The starting design is a 116-residue nanobody (VHH), modelled against a TIGR02001 family outer membrane protein from Gammaproteobacteria, where it sits mostly on loops. Every structure and every effect on binding described here is computed, not measured.

Target sequence: MAQEAAAPAEETTEAAAQEEAPAAEAAAEEEASSNLSWNLAVTSDYVFRGITQSNFKPALQGGLDYAFGDTGWYVGAWASNIDFNDGDGPDIELDTYVGYSADVAEDWNMDVHLVRYTYLGEQDVYGSIDYNELFVSATYAEMLTFTVAYANDYANLDFSSLYYNLGGTWDVGNDFALNAGVGRTNFSDDNGSYTDWNVGISRQFGPVNAALNYHDTNIEGDRVSDRVVLTLALGG

Starting design: QLQLVESGGGLVQAGGSLRLSCTASGSVAVMGWFRQGPGKEREFVAYITWSSGNTYYADSVKGRFTISRDNAKNTLYLQMNSLKSEDTAVYYCAAVEKYIIWFEVWGKGTRVTVSS

Predicted starting complex, target first:
């Protein structure tokens, strides 16, 4: 059985809240001899834990992952354009990460990774909002994933965040998959909490995965409104 | 929907003082002041983290301006002392909501004019 170490790493990087599988689905076509994998996507709206990161505009996204043999260790990077407020603030998010993934029991995979979020553009004027987040995930039967993510200094704002997510993906035949997820964000120091959720359908069209996902939250505001997002993804 | 209501702008002589206020209608994670002078880009002045009260200032205003908040009134203040002509600007109150990592909610602005 082939261990898909690169696919879990790519999945966990993007799937902090929403997406588990462009790289995993593309992994069915991966080259068995390469420790290096890649992903590329165009999405109609970059949504992170229910909140638009691209101000309802399209985003070009891509990443690279390197697996250290069959050890379970990996490193990687991922980037997307962003738009927090009509061109005010950073223009690009760059995520870099190191992690470890292992099958720890029959039908159970565990992943631990640390992500550094780096925000590029105009930061010299406003200071840095770069921060770190530690992820721990358990996946049952390649269908259900429970994730906890902790940031000790969320967006460099002097408070922490703790995120929980339960997500699922189900192959329903003819290259279709259904997915759904629910997540809860808790901020320390009485800085609030909220719930996000998503449900979607995807289909593999040769090398391209096309996905439609509905996202919503239990809070009111322009950047947290519900939406349908189309994503076209490739990987190798 | 979060709204910000500002007050306190006006005309003041160089060397004088002015206090700006901004009341928020709901929960915030950070509040701050920005300004835009004639013919200039909008620039950061100061912000304060709402729960912990930590403050951050632009170099151009350190030692002259003091940012503070009153959690009970949900109100942000900017005490501006030793004002200079280059402090002339429209001052904007802005807020980071707890779910978004950038200043997204803005007030209408209040004009401060420092005369020589």
């Amino acid at each position: 059985m082939a261990q898909e170490a690169a696919a879990p790493a790519e999945e966990t990087t993007e799937a902090a809240a929403q997406e588990e599988a462009p790289a995993a689905e593309a992994a069915a076509e991966e080259e068995a001899s390469s420790n290096l994998s890649w992903n590329l996507a165009v999405t109609s709206d970059y949504v992170f834990r229910g909140i638009t990161q691209s101000n309802f505009k399209p985003a070009l996204q891509g990443g690279l992952d390197y697996a250290f043999g069959d050890t379970g260790w990996y490193v990687g990077a991922w980037a997307s354009n962003i738009d927090f407020n009509d061109g005010d603030g950073p223009d690009i998010e760059l995520d870099t990460y190191v992690g470890y993934s292992a099958d720890v029991a029959e039908d159970w995979n565990m992943d631990v990774h640390l992500v550094r979020y780096t925000y590029l553009g105009e930061q010299d004027v406003y200071g840095s909002i770069d921060y770190n987040e530690l992820f721990v995930s358990a996946t049952y039967a390649e269908m259900l994933t429970f994730t906890v993510a902790y940031a000790n200094d969320y967006a460099n704002l002097d408070f922490s965040s703790l995120y929980y997510n339960l997500g699922g993906t189900w192959d329903v035949g003819n290259d279709f998959a259904l997915n759904a997820g629910v997540g809860r964000t808790n901020f320390s120091d009485d800085n609030g909490s909220y719930t996000d959720w998503n449900v979607g359908i995807s289909r593999q069209f040769g090398p391209v995965n096309a996905a439609l996902n509905y996202h919503d939250t239990n809070i009111e505001g322009d950047r947290v409104s519900d939406r349908v997002v189309l994503t076209l993804a490739l990987g190798g | 929907q979060l709204q910000l209501v500002e007050s306190g702008g006006g005309l003041v002589q160089a060397g004088g003082s002015l206090r700006l206020s901004c009341t928020a209608s709901g929960s915030v994670a950070v509040m701050g002041w920005f300004r835009q002078g004639p013919g200039k880009e909008r620039e950061f002045v100061a912000y304060i983290t709402w729960s912990s009260g930590n403050t951050y200032y632009a170099d151009s205003v350190k030692g002259r301006f003091t940012i503070s908040r009153d959690n009970a009134k949900n109100t942000l203040y900017l005490q501006m002392n030793s004002l200079k002509s280059e402090d002339t600007a429209v001052y904007y109150c802005a807020a980071v909501e707890k779910y978004i990592i950038w200043f997204e909610v803005w007030g209408k602005g209040t004009r401060v004019t420092v005369s020589s």

Residues are numbered sequentially along each chain, not by an antibody scheme. The binder's third hypervariable loop lays Tyr99, Ile100, Ile101 and Trp102 on a largely hydrophobic target surface that includes Ile51, Phe84, Ile129 and Tyr194. In its first loop, Ala29 and Val30 meet target Phe159 and Leu157, while its second loop offers hydrogen bonds to target Asp158 and Asp189. Each mutant is compared with the working design, meaning the best so far.

## Mutant 1: Ser51Leu

Binder Ser51, which hydrogen-bonds to the backbone of target Asp189, becomes leucine. For this mutant, the predicted interface binds no differently. Leucine only grazes Asp189, so the lost hydrogen bond probably contributes little. The working design keeps serine.

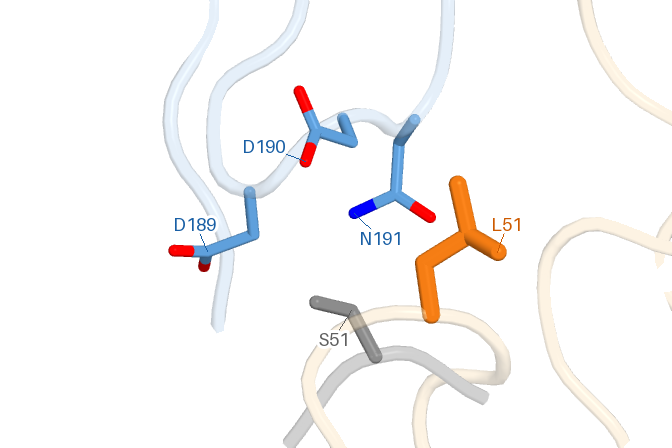
Ser51Leu beside target Asp189, Asp190 and Asn191, with the old side chain gray, the new one orange and target residues blue. These views use one predicted model apiece and draw its polar contacts as dashes; the text follows the consensus of the predictions, so the two can differ.

## Mutant 2: Ile101Leu

Binder Ile101, resting against target Phe84, Tyr119, Ile129, Tyr154 and Ala155, becomes its isomer leucine. The mutant is predicted to engage the target as strongly as the working design does. Leucine retains only Tyr154 and Ala155, but the binder shifts, bringing its Val96 onto target Tyr126 and its Trp106 onto target Val125. These gains may offset the losses. Ile101 stays.

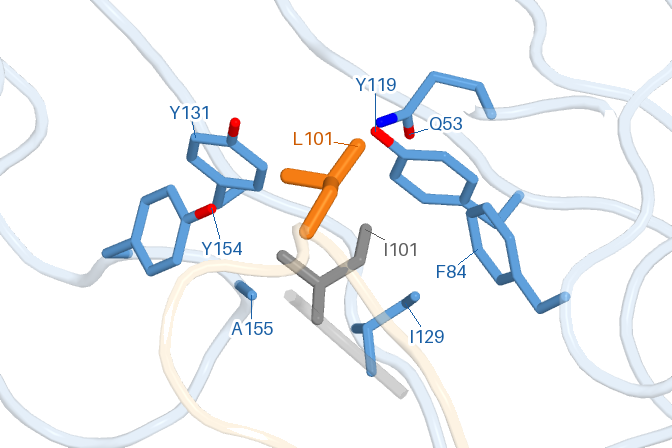
Ile101Leu among target Phe84, Tyr119, Ile129, Tyr154 and Ala155.

## Mutant 3: Tyr99Val

Binder Tyr99 lies against target Ser193, Tyr194 and Ile219, and this edit shrinks it to valine. As I read the prediction, Tyr99Val is a non-event for binding. The binder resettles with valine against target Tyr154, Leu157, Phe159 and Phe187, apparently trading one hydrophobic patch for another. Tyr99 stays.

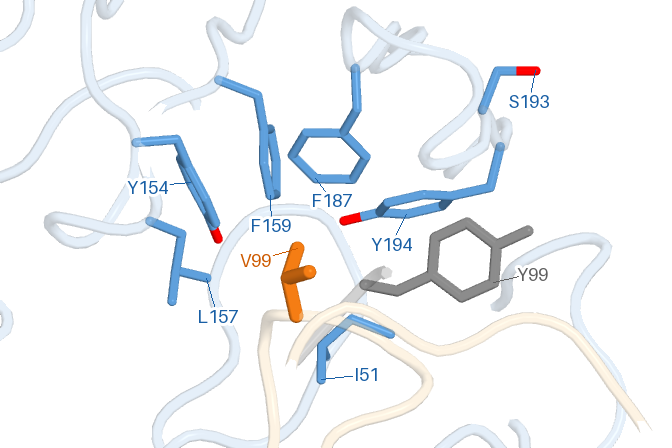
Tyr99Val with target Tyr154, Leu157, Phe159, Phe187 and Tyr194.

## Mutant 4: Ser51Pro

Proline replaces binder Ser51, the hydrogen-bond partner of the target's Asp189 backbone. For this mutant, predicted binding is worse, and the edit is dropped. The model cannot place the binder with confidence, so there are no contacts to interpret. Since leucine gives up the same bond harmlessly, proline's constraint on the loop backbone is the likelier cause.

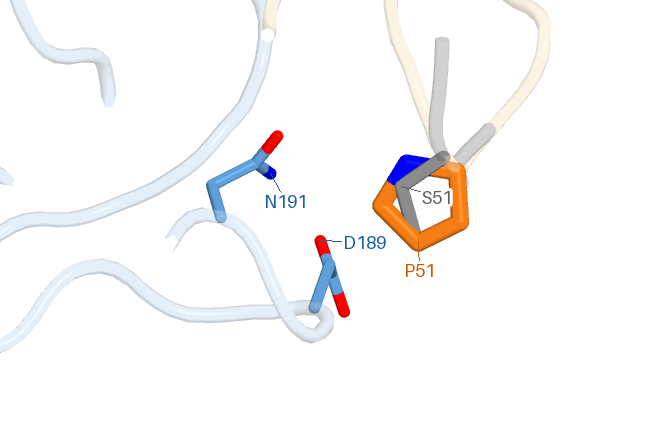
Ser51Pro near target Asp189 and Asn191.

## Mutant 5: Tyr99His

Histidine puts a smaller, more polar ring where binder Tyr99 touches target Ser193, Tyr194 and Ile219. The mutant is expected to hold the target as firmly as the working design does. Histidine still reaches Tyr194 and Ile219, which seems to be enough. The working design is unchanged.

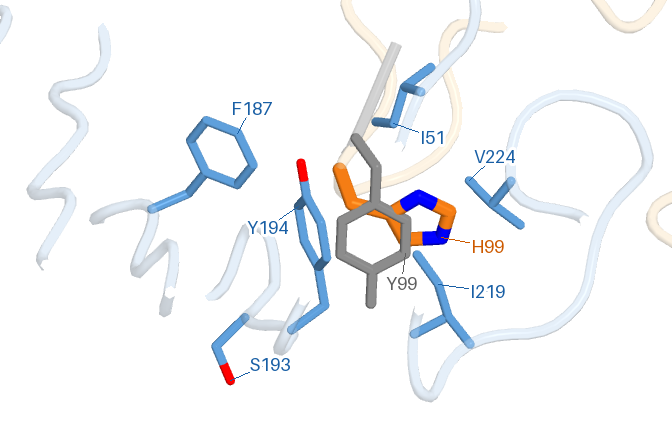
Tyr99His with target Ser193, Tyr194 and Ile219.

## Mutant 6: Trp102Arg

Binder Trp102, in contact with target Phe84, Tyr126 and Ile129, becomes positively charged arginine. To my eye, the edit is neutral for predicted binding. In a shifted pose, arginine lies along target Phe84, Tyr119 and Ile129 and hydrogen-bonds to Gln53, Tyr119 and Tyr131. Those bonds may compensate for losing both the ring and a salt bridge between binder Glu104 and target Arg223. Trp102 stays.

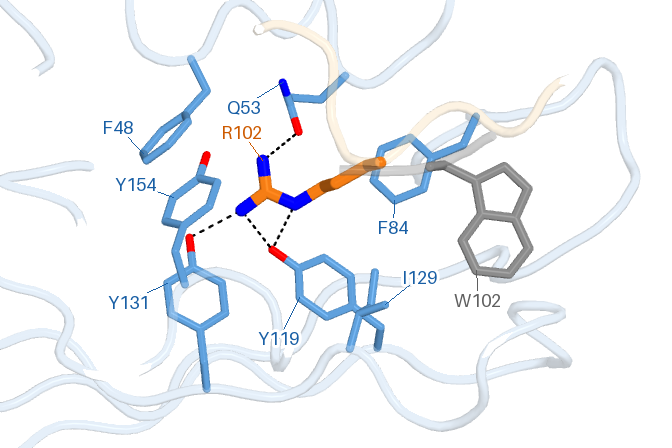
Trp102Arg among target Gln53, Phe84, Tyr119, Ile129 and Tyr131.

## Mutant 7: Ser52Gly

Binder Ser52, which only brushes target Asp158, becomes glycine. For this mutant, the computed interface binds worse, so serine stays. No reliable pose emerges, and so slight a contact does not explain the loss. Glycine may make the loop too flexible to hold its shape.

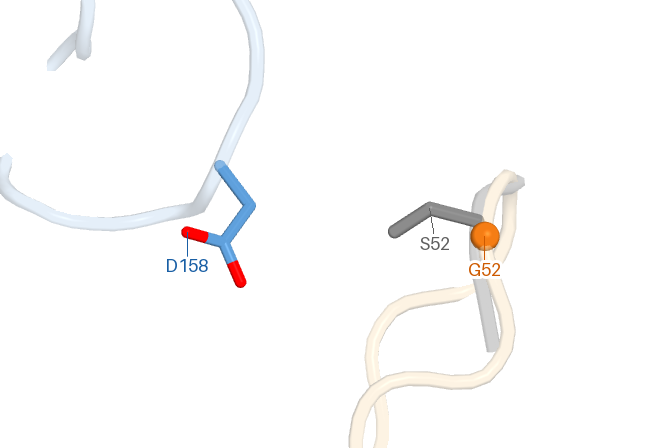
Ser52Gly near target Asp158, with the mutant laid onto the earlier design's pose.

## Mutant 8: Asn54Arg

Binder Asn54, which hydrogen-bonds to target Asp158, becomes arginine. The mutant is predicted to engage the target more strongly than the working design does. Arginine lies against Asp158, forms a salt bridge with it and hydrogen-bonds to the backbone of target Asn156. Binder Thr49 also gains contact with target Leu157. A long, positive side chain probably suits this acidic spot better than a short, neutral amide. Arg54 joins the working design.

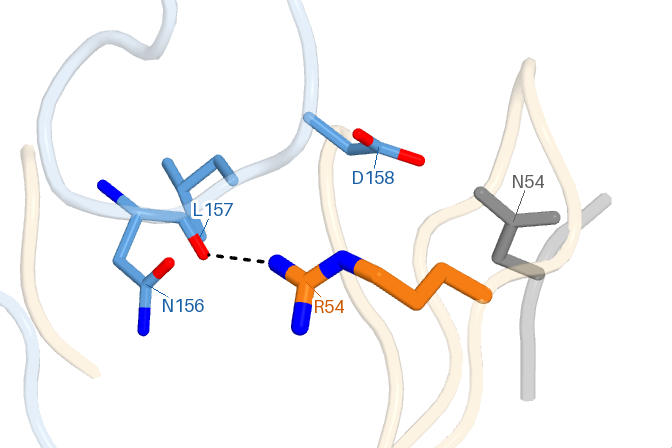
Asn54Arg beside target Asn156, Leu157 and Asp158.

## Mutant 9: Arg54Ser and Trp102Tyr

Binder Arg54, paired with target Asp158 and the Asn156 backbone, becomes serine. Binder Trp102, now touching target Phe84, Asp88, Gly89, Pro90, Tyr126 and Ile129, becomes tyrosine. The way I see it, the pair is a loss for predicted binding.

Serine scarcely reaches Asp158. Tyrosine settles against target Ile51, Gln53 and Phe84, without tryptophan's hydrogen bond to the Asp88 backbone. The missing salt bridge is a plausible cause, but the two edits cannot be separated here. Neither is kept.

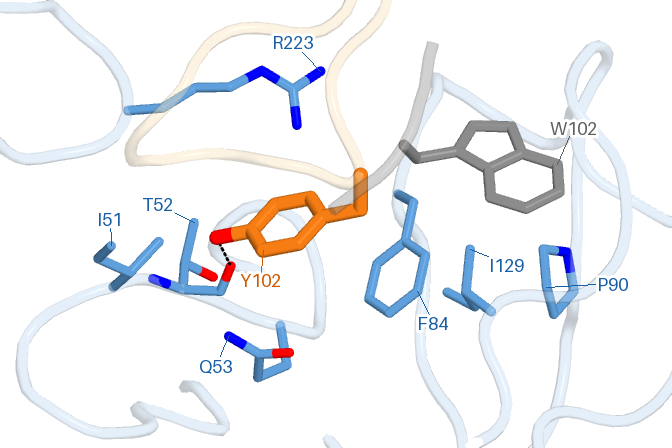
Trp102Tyr with target Ile51, Gln53, Phe84, Pro90 and Ile129.

## Mutant 10: Thr49Lys

Binder Thr49, which sits against target Leu157 and Asp158, becomes lysine. For this mutant, the modelled interface binds better. Lysine keeps both contacts and adds a salt bridge to Asp158 and a hydrogen bond to the target's Asn156 backbone. Binder Arg54 retains its own salt bridge, so two positive groups now share the aspartate. That appears to outweigh some packing lost by binder Ala29, Val30 and Arg54. Lys49 is carried forward.

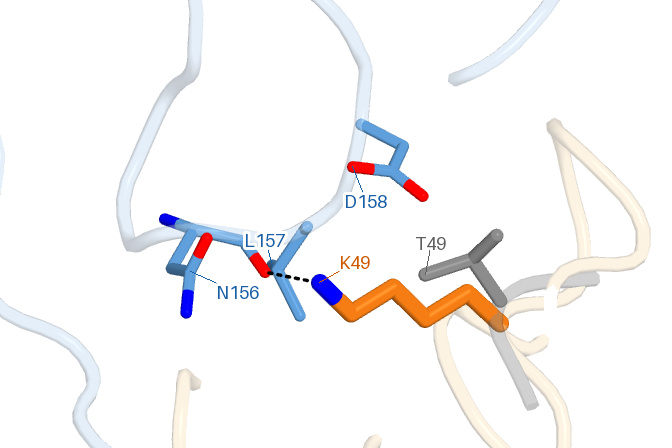
Thr49Lys beside target Asn156, Leu157 and Asp158.

## Mutant 11: Trp102Met

Flexible methionine replaces binder Trp102, which at this stage touches target Phe84, Asn85, Asp88, Gly89 and Pro90. The mutant's computed grip on the target matches the working design's. Methionine keeps only Phe84, and binder Phe103 loses its contacts with target Asn85 and Tyr126. Perhaps in compensation, binder Val30 and Val96 meet Tyr126, and binder Phe34 meets target Val125. The working design is unchanged.

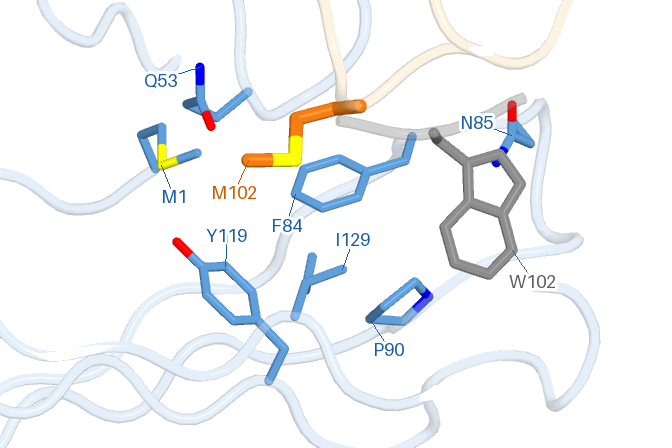
Trp102Met with target Phe84, Asn85 and Pro90.

## Mutant 12: Arg54Glu

Binder Arg54, salt-bridged to target Asp158, becomes glutamate. I read this edit as a loss for predicted binding. A negative charge now sits close to Asp158, so repulsion probably replaces attraction. Together with Asn54Arg, this suggests that charge matters at this position. Arg54 stays.

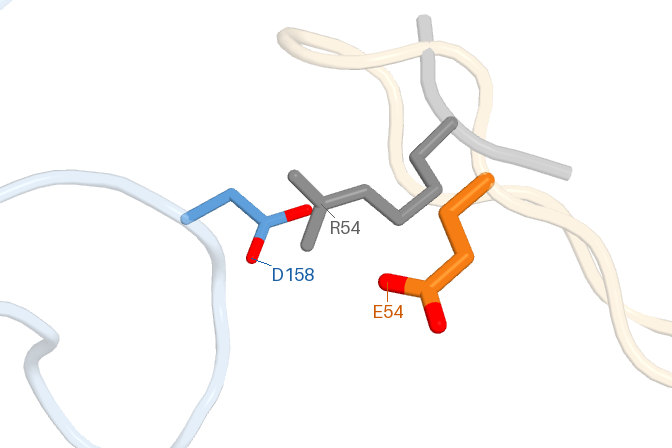
Arg54Glu next to target Asp158.

## Mutant 13: Ser51Ile

Binder Ser51, now in only glancing contact with target Asp158, Phe159, Asp189 and Asn191, becomes isoleucine. For this mutant, the interface is expected to bind worse. Isoleucine rests on Asn191, while binder Trp102 loses target Asn85. Leucine is tolerated in the starting design, so bulk alone is a poor explanation. Branching next to the backbone may strain the loop, or the intervening edits may leave less room. Ser51 stays.

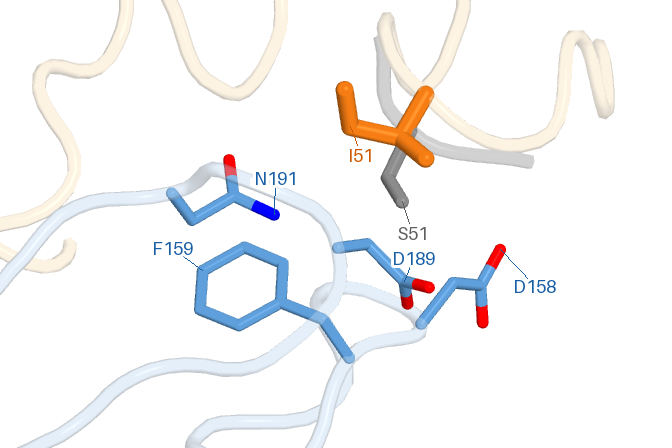
Ser51Ile among target Asp158, Phe159, Asp189 and Asn191.

## Mutant 14: Ala29Phe

Binder Ala29, whose methyl group now touches target Leu157, becomes phenylalanine. In the model, the mutant engages the target more strongly than the working design does. The ring spans target Leu157, Phe159, Phe187 and Asn191, and binder Tyr99 gains contact with target Gly192 and Ser193. Phenylalanine likely covers a hydrophobic patch that alanine is too small to bury. Phe29 is carried forward.

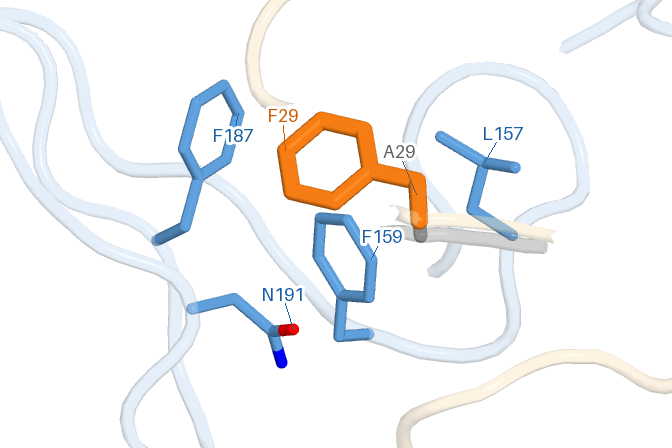
Ala29Phe with target Leu157, Phe159, Phe187 and Asn191.

## Mutant 15: Tyr47Ile

Binder Tyr47, which leans on target Tyr126 and hydrogen-bonds to its backbone, becomes isoleucine. As I see it, this is a non-event for modelled binding. Isoleucine loses the bond but still touches Tyr126, and binder Phe103 picks up target Val125. Nonpolar contact seems sufficient here. Tyr47 stays.

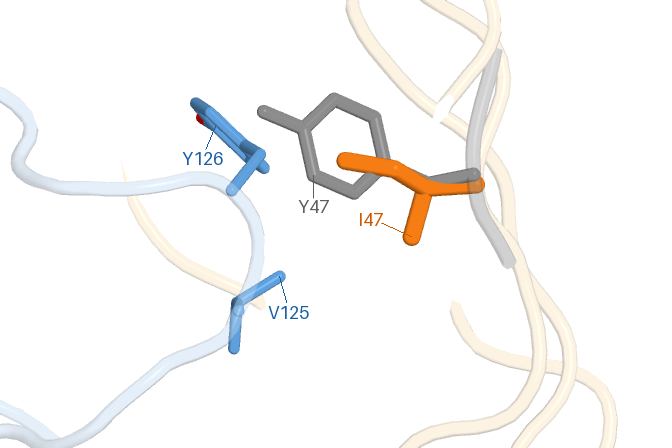
Tyr47Ile beside target Val125 and Tyr126.

## Mutant 16: Trp102Met and Phe103Leu

Binder Trp102, against target Phe84, Gly89, Pro90, Tyr126 and Ile129, becomes methionine. Its neighbor Phe103, whose backbone hydrogen-bonds to target Asn85, becomes leucine. For this double mutant, the predicted interface binds better, and both edits are kept.

Methionine contacts target Ile51 and Phe84 and makes a backbone-to-backbone hydrogen bond with Asn85, while leucine meets target Arg223. Binder Val30, Phe34 and Val96 again close on target Val125 and Tyr126, although binder Ile101 loses packing. Trp102Met alone is neutral in an earlier working design, so the gain may come from Leu103 or from the combination. Phe103Leu is not tested alone.

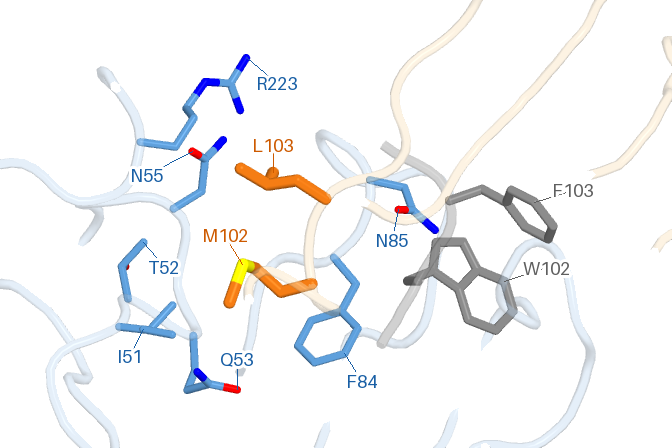
Trp102Met and Phe103Leu with target Ile51, Phe84, Asn85 and Arg223, the old binder laid onto the new pose.

## Mutant 17: Tyr47Phe

This edit removes the hydroxyl from binder Tyr47, which still touches target Tyr126 and bonds to its backbone. The mutant is predicted to engage the target about as strongly as the working design does. The ring stays against Tyr126, suggesting, as isoleucine does, that the hydrogen bond is dispensable. Tyr47 is retained.

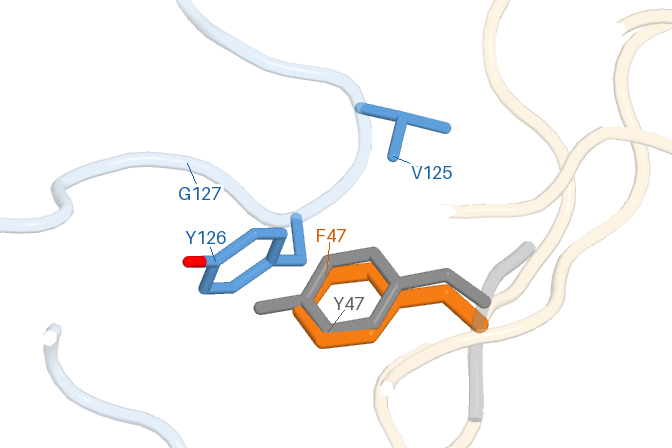
Tyr47Phe beside target Val125, Tyr126 and Gly127.

## The final design

The best design in the series carries Ala29Phe, Thr49Lys, Asn54Arg, Trp102Met and Phe103Leu. Its predicted binding is far better than the starting design's, and its interface is modelled with confidence.

Final design: QLQLVESGGGLVQAGGSLRLSCTASGSVFVMGWFRQGPGKEREFVAYIKWSSGRTYYADSVKGRFTISRDNAKNTLYLQMNSLKSEDTAVYYCAAVEKYIIMLEVWGKGTRVTVSS

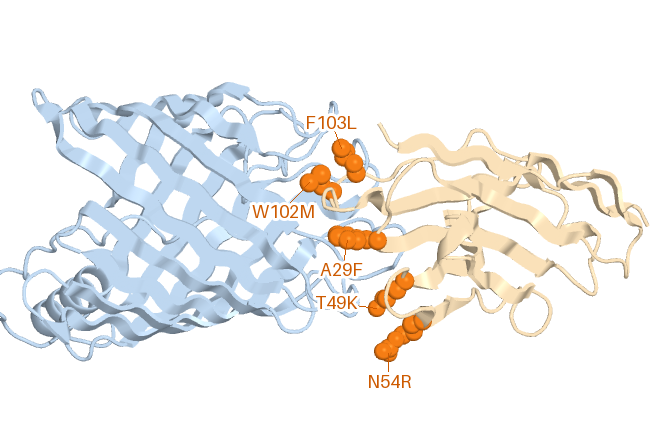
The whole final complex, with the target pale blue, the binder pale orange and the side chains that differ from the start as orange spheres.

## What this target wants

The predictions favor long, positive side chains at binder positions 49 and 54, both paired with target Asp158, and a large hydrophobic ring at 29 over target Leu157, Phe159 and Phe187. They also favor methionine at 102 together with leucine at 103, facing target Ile51, Phe84 and Arg223. Around these, binder Val30, Phe34, Tyr47 and Val96 cover target Val125 and Tyr126, while binder Tyr99 lies on the target strand carrying Ser193 and Tyr194.

Some binder positions leave room for choice. Position 47 accepts isoleucine or phenylalanine, and in the starting design 99 accepts histidine or valine and 101 accepts leucine, sometimes with a change of pose. The second loop is less forgiving: the predictions favor keeping serine at 51 and 52, and avoiding proline or isoleucine at 51, glycine at 52 and a negative charge at 54.